The target is a PF05258 family protein from Leptospira borgpetersenii. Its binding site is mostly helical and mixes nonpolar side chains with charged ones.

Target sequence: MKEDLIPSKKIETSEFNVILSQMGITEDNLRERIFVHTLRNRWKEIVGPVFASHSEIDSIRSNRLRILVSHNAYKQELLFLQNRIIRESVRFVGKGIVRSIEISIGKLTTFYSPVLPETKEKKA

The starting design is a 68-residue minibinder with four helices: SLSSEERIALHAKLNPEASEFIYDEFAKALVARGLKPTPKMAEVVSSIAGGDPEAFMRRYKKVKEAAQ

Predicted starting complex, target first:
Amino acid sequence: MKEDLIPSKKIETSEFNVILSQMGITEDNLRERIFVHTLRNRWKEIVGPVFASHSEIDSIRSNRLRILVSHNAYKQELLFLQNRIIRESVRFVGKGIVRSIEISIGKLTTFYSPVLPETKEKKA
Amino acid sequence: SLSSEERIALHAKLNPEASEFIYDEFAKALVARGLKPTPKMAEVVSSIAGGDPEAFMRRYKKVKEAAQ
Repeated sequence: MKEDLIPSKKIETSEFNVILSQMGITEDNLRERIFVHTLRNRWKEIVGPVFASHSEIDSIRSNRLRILVSHNAYKQELLFLQNRIIRESVRFVGKGIVRSIEISIGKLTTFYSPVLPETKEKKA
Repeated sequence: SLSSEERIALHAKLNPEASEFIYDEFAKALVARGLKPTPKMAEVVSSIAGGDPEAFMRRYKKVKEAAQ
């Protein structure tokens, strides 16, 4: 078996799991957070700018992508796009991660300190 | 089959933007629990994210400062 195919790992599996749990993060929870992060970064590309500005990804649970929207009208429109959302998600997180969507209405809570300053300011 | 940490590391390699996120998630978890990172914790995080332990330690410091 070639060690080059797997990242260098010097920590024994049992010790790795003990140390991981000491930090309060399970492997499954970490994987779900990584998938959500990946889809959040691509959300505008998946649903387009209008829906992206009125919705946010909340979580992935049991292969269901939970989406929060600001108004009921966006819920209806996103439901029509379910198959497209699932198909586009495959490009970024792989097959089988998102098999359906769930949409709830509420105040958008994502308040990231984003990257907002798109300071592509032209220098004169 | 691959272990959990190996699957996560492969995902991080295929999605380079995920490495900083992984560092941040562990740093936030430590800050929330009032824990200081140990060398072994830094080794575990870096083995998952594909970087080195010093990169994690720098990220932890930034996350802790931002939480103040």

None of these binders has been made or assayed; structures and outcomes alike are computed. Each variant changes binder residues in the working design, the best one so far.

E43→L replaces a helix 3 glutamate that only grazes target I11. Predicted affinity is flat, and the starting design stays. Leucine packs against target I11, but this added nonpolar contact apparently counts for little.

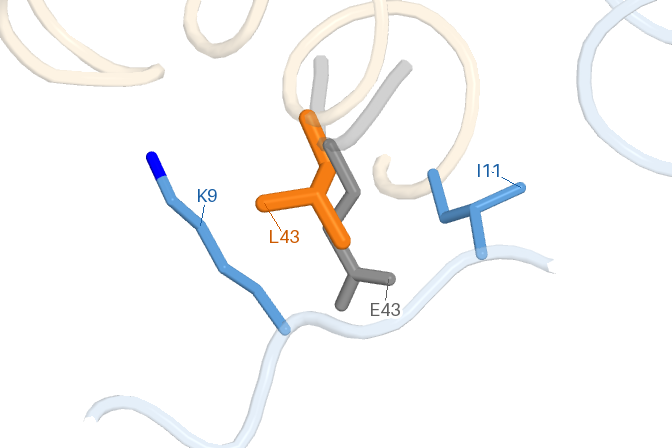
E43→L beside target K9 and I11, with the old side chain gray, the new one orange and target residues blue. Here and below, any dashes link polar atoms that lie close in one sampled model; the description keeps to bonds found in a majority of the models.

R33→I + V45→I alters a helix 2 arginine lying against target G24 and a helix 3 valine against target M23. With both in place, predicted binding falls sharply, and the pair is dropped. No reliable bound arrangement emerges, so the responsible change is unclear.

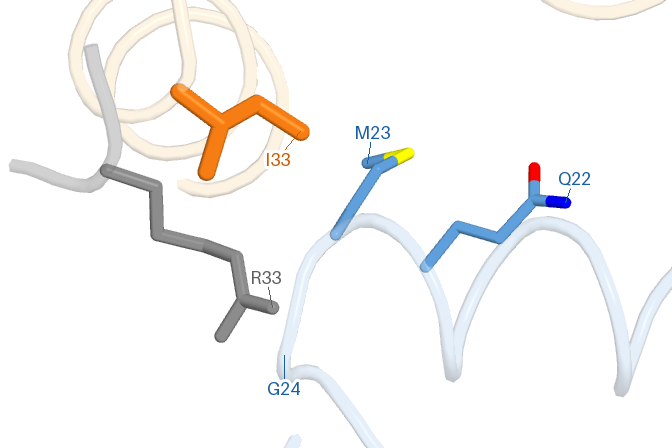
R33→I near target Q22, M23 and G24.

L35→G + V45→L changes a loop leucine that brushes target Q22 and the valine on target M23. The result is predicted parity, and neither is kept. The binder shifts: G35 has no stable contact, L45 skims target I19 and M23, and contacts gained by helix 1 may offset those lost by helix 3.

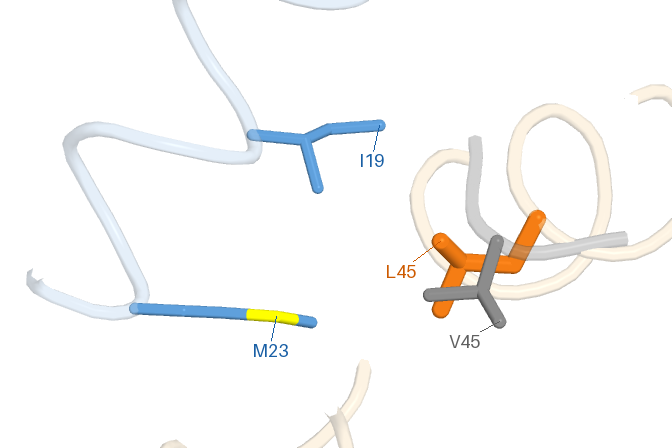
V45→L near target I19 and M23.

E5→H replaces a helix 1 glutamate resting on target F16. Predicted affinity goes up, and H5 enters the working design. Histidine packs against target T13 and F16, with a backbone hydrogen bond to target E27. Its ring probably suits this partly nonpolar patch better than a carboxylate does.

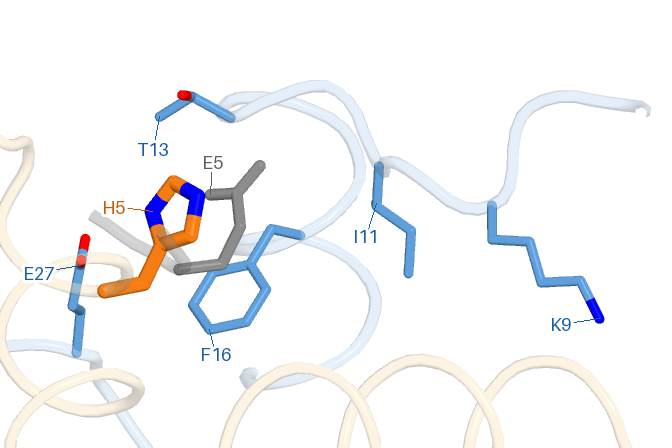
E5→H among target T13, F16 and E27.

H11→R + V44→T alters a helix 1 histidine that touches target F35, T38 and V93 and hydrogen-bonds to T38, plus a helix 3 valine on target I11, F16 and I19. Modelled binding falls, and both are discarded. R11 retains only the F35 packing and approaches target R31, while T44 loses target I11. Charge repulsion and poorer packing may both contribute.

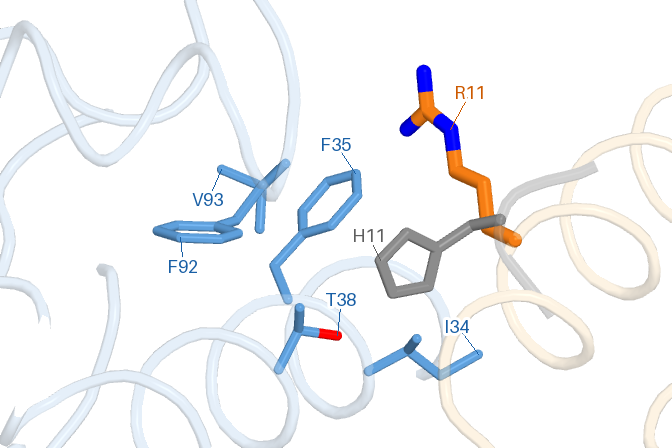
H11→R near target F35, T38 and V93.

I8→E + L30→Y replaces a helix 1 isoleucine against target L30, R31 and I34, and a helix 2 leucine against target M23. The variant shows a large predicted affinity loss and is set aside. Its placement on the target is uncertain; a partly buried charge or an oversized ring could be the cause.

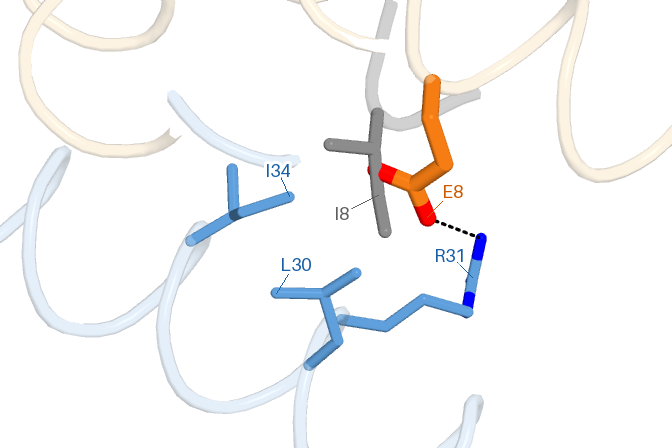
I8→E beside target L30, R31 and I34.

F26→W + E43→D enlarges a helix 2 phenylalanine contacting target L20, M23, I25 and L30, and shortens the glutamate near target I11. Predicted affinity is down, so the working design stands. The complex has no dependable geometry, perhaps because tryptophan crowds the nonpolar patch, though its effect is not isolated.

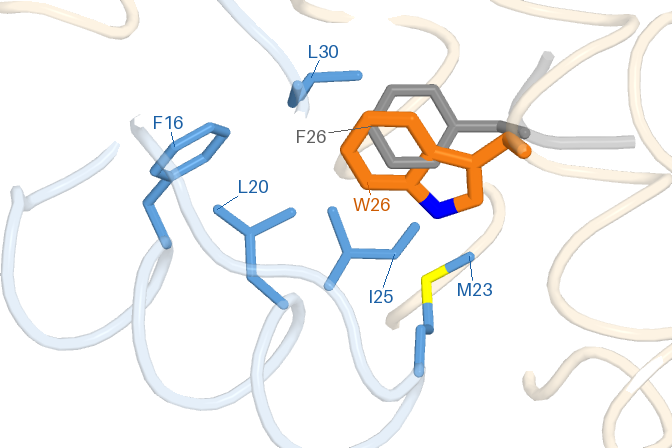
F26→W among target L20, M23, I25 and L30.

S4→R + S47→D changes a helix 1 serine hydrogen-bonded to target E27 and a helix 3 serine just reaching target I11. With these in place, expected binding weakens, and neither is retained. R4 trades the hydrogen bond for a salt bridge to target D28, but nearby target R31 may repel it. D47 only brushes target K9 and F16.

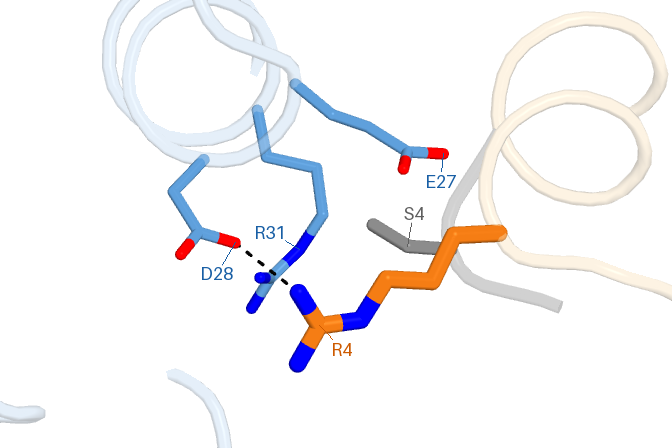
S4→R near target E27, D28 and R31.

F21→A removes a helix 2 ring lying across target R33, I34 and H37. The change brings a predicted affinity loss, so F21 stays. Alanine reaches only target H37, suggesting that this position needs enough bulk to span the patch.

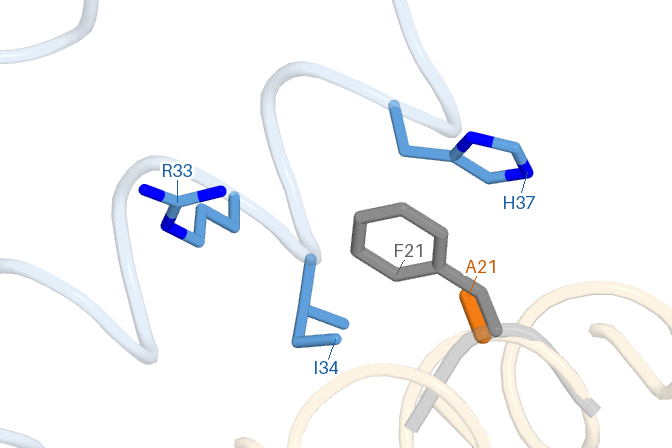
F21→A opposite target R33, I34 and H37.

F21→L + A29→E replaces the same ring and a helix 2 alanine that began against target I25. Predicted affinity is lower, and the pair is dropped. No trustworthy contacts can be assigned. Leucine may cover less surface than the ring, or glutamate may sit poorly beside nonpolar residues.

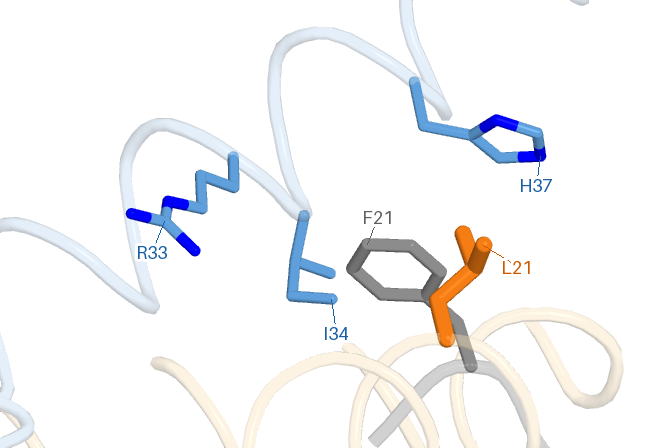
F21→L opposite target R33, I34 and H37.

L14→K + F26→L changes a helix 1 leucine without lasting target contact and the phenylalanine on target L20, M23, I25 and L30. With both in place, predicted binding rises sharply, and they join the working design. K14 makes no stable contact. L26 keeps all but target L20, and binder F56 now meets target M23. The smaller side chain may let the surfaces settle together, although this variant cannot separate the two changes.

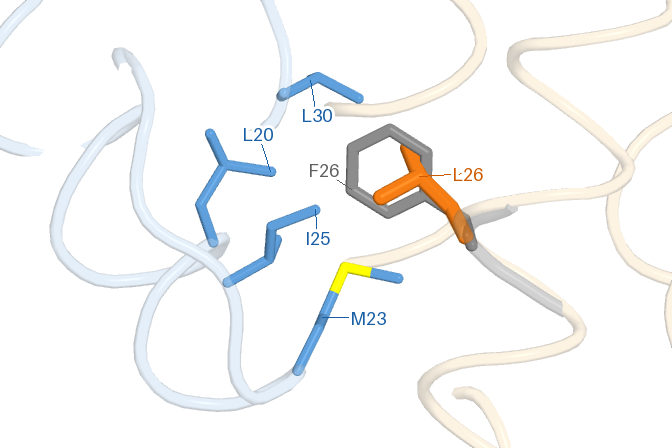
F26→L among target L20, M23, I25 and L30.

E17→Y + S47→I replaces a helix 2 glutamate grazing target H37 and N41, and the serine near target I11. The predicted affinity loss is large, and both are rejected. Y17 skims target H37, while binder I47, H5 and V44 all pack against target I11. These contacts do not explain the loss.

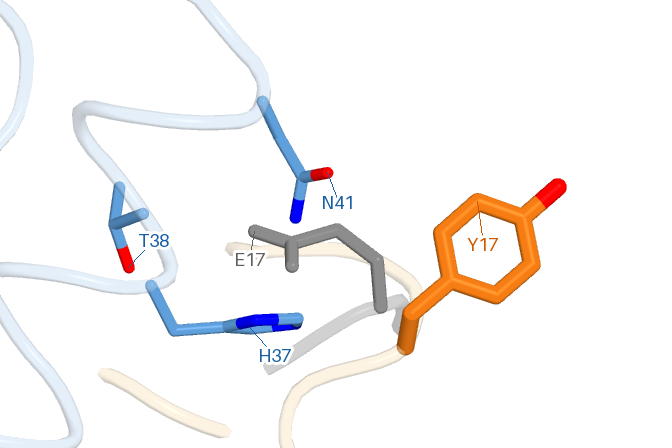
E17→Y near target H37, T38 and N41.

E17→D + L26→F shortens that glutamate and restores the ring in place of the leucine on target M23, I25 and L30. Predicted affinity is far down, and the working design stands. D17 hydrogen-bonds to target N41 and F26 regains target L20, but binder F56 leaves target M23. Since K14 is still present, this points toward L26 as the source of the earlier gain, with D17 a possible confounder.

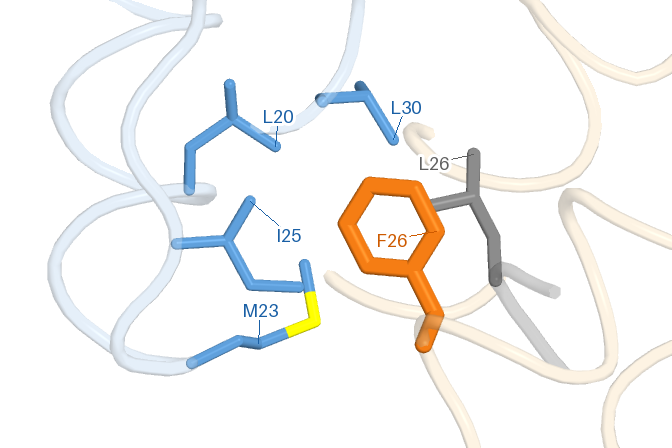
L26→F among target L20, M23, I25 and L30.

A29→V + A55→K changes an alanine now lightly touching target M23 and a helix 4 alanine with no persistent contact. With this pair, modelled binding rises, and both are carried forward. V29 grazes target M23 and R33, and K55 has no stable partner. Binder E25 gains packing on target R33, as does binder L35 on target M23, so the benefit may be indirect.

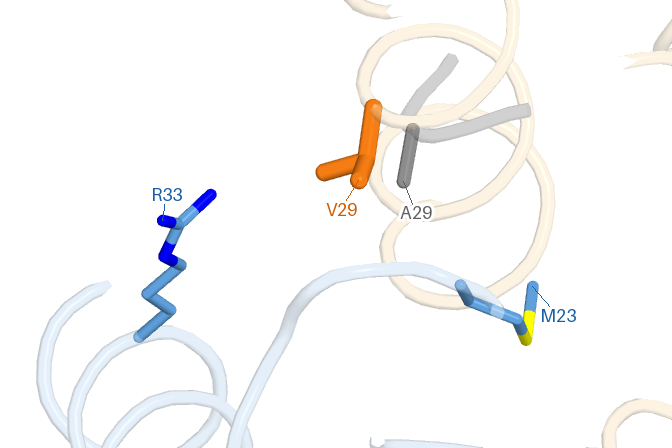
A29→V near target M23 and R33.

F21→N + L26→Q puts amides in place of the ring on target R33, I34 and H37 and the leucine on target M23, I25 and L30. A large predicted loss follows, and neither is kept. The binder finds no convincing placement, plausibly because polar groups cover these patches poorly.

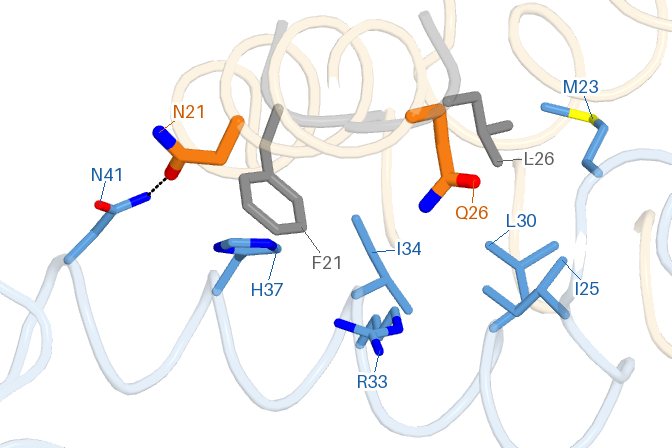
F21→N + L26→Q facing target M23, I25, L30, R33, I34 and H37.

A67→Q + Q68→W alters the binder's two C-terminal residues, neither in regular contact with the target. Predicted affinity is flat, leaving the working design unchanged. The new side chains also form no lasting contacts, which probably explains the result.

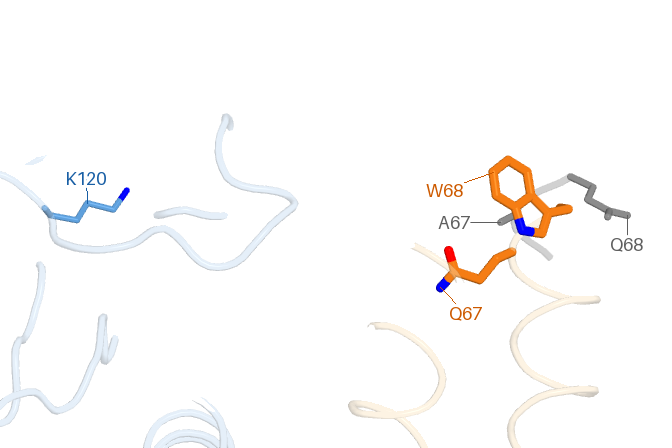
A67→Q + Q68→W with target K120.

L35→Y + A67→Q changes the loop leucine, now against target M23, and the same helix 4 alanine. With them in place, expected binding stays level, and they are not adopted. Tyrosine maintains the contact and Q67 makes none, suggesting that the loop has room for a ring.

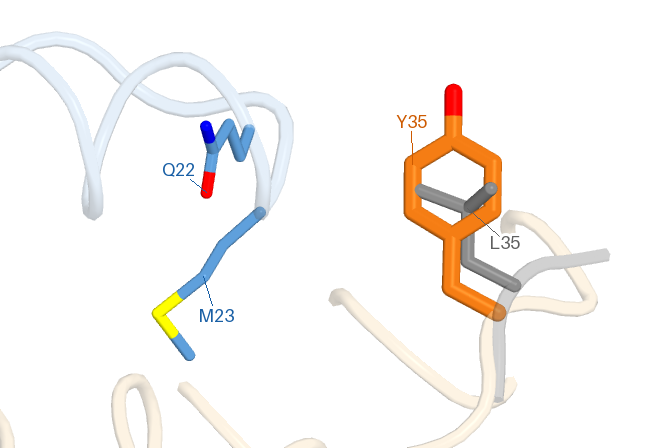
L35→Y beside target Q22 and M23.

N15→Y + A67→D replaces a loop asparagine brushing target F92 and the noncontacting A67. The variant reaches predicted parity and is not kept. Y15 packs against target T38, R42 and F92, while D67 finds no partner. Extra packing at this edge seems to add little.

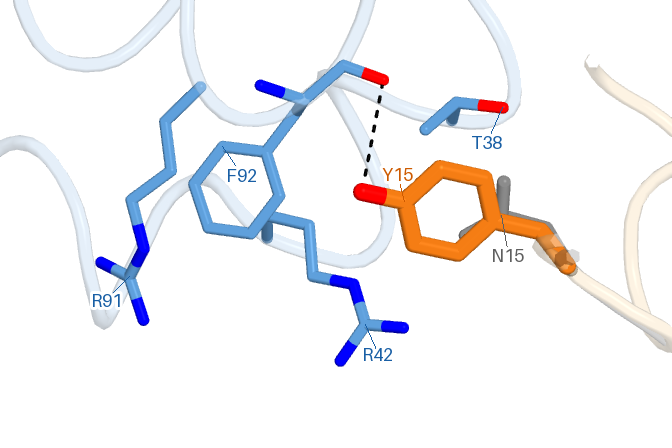
N15→Y near target T38, R42 and F92.

E17→D + A66→V changes the glutamate skimming target H37, T38 and N41, and a helix 4 alanine without stable contact. Predicted affinity is essentially unchanged, and neither is adopted. D17 grazes target H37 and N41; V66 stays off the interface. Aspartate thus appears tolerated, strengthening the inference that F26 drove the loss with E17→D + L26→F.

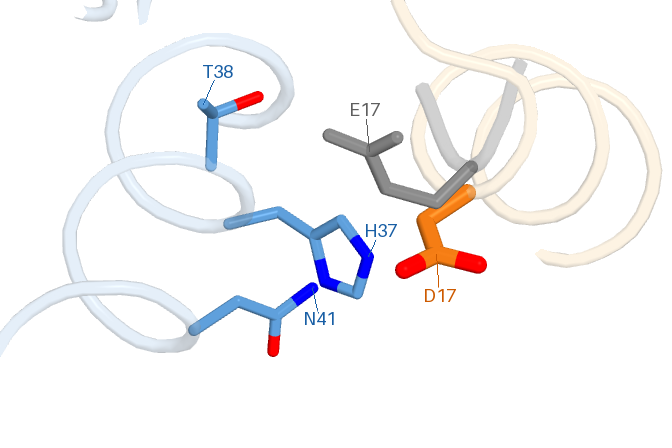
E17→D near target H37, T38 and N41.

The best design carries E5→H + L14→K + F26→L + A29→V + A55→K. It is predicted to bind far better than the start, with a confidently modelled interface.

Final sequence: SLSSHERIALHAKKNPEASEFIYDELAKVLVARGLKPTPKMAEVVSSIAGGDPEKFMRRYKKVKEAAQ

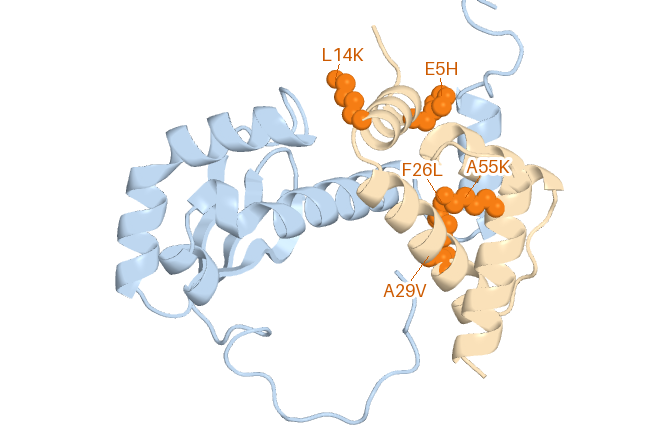
The whole final complex, with the target pale blue, the binder pale orange and side chains that differ from the start as orange spheres.

The predictions favor a binder that covers the target's nonpolar surface with side chains of suitable size. On helix 2, this means an aromatic F21 across target R33, I34 and H37, and apparently leucine rather than a ring at position 26, against target M23, I25 and L30. On helix 1, histidine is preferred to glutamate at position 5 beside target T13 and F16, while I8 covers target R31 and I34. Binder L30, L35, M41 and F56 surround target M23, and V44 and I48 cover target F16. Polar pairs complete the interface: binder S4 and H11 hydrogen-bond to target E27 and T38, and binder E25 and K40 form salt bridges with target R33 and E15, respectively.

The predictions disfavor trimming binder position 21. Less certainly, because the changes come in pairs, they also disfavor polar replacements at positions 8, 21, 26 and 44, and new arginines near target R31. Added packing at binder positions 15, 43 and 47 and changes at the C-terminus bring no predicted benefit in the variants tried.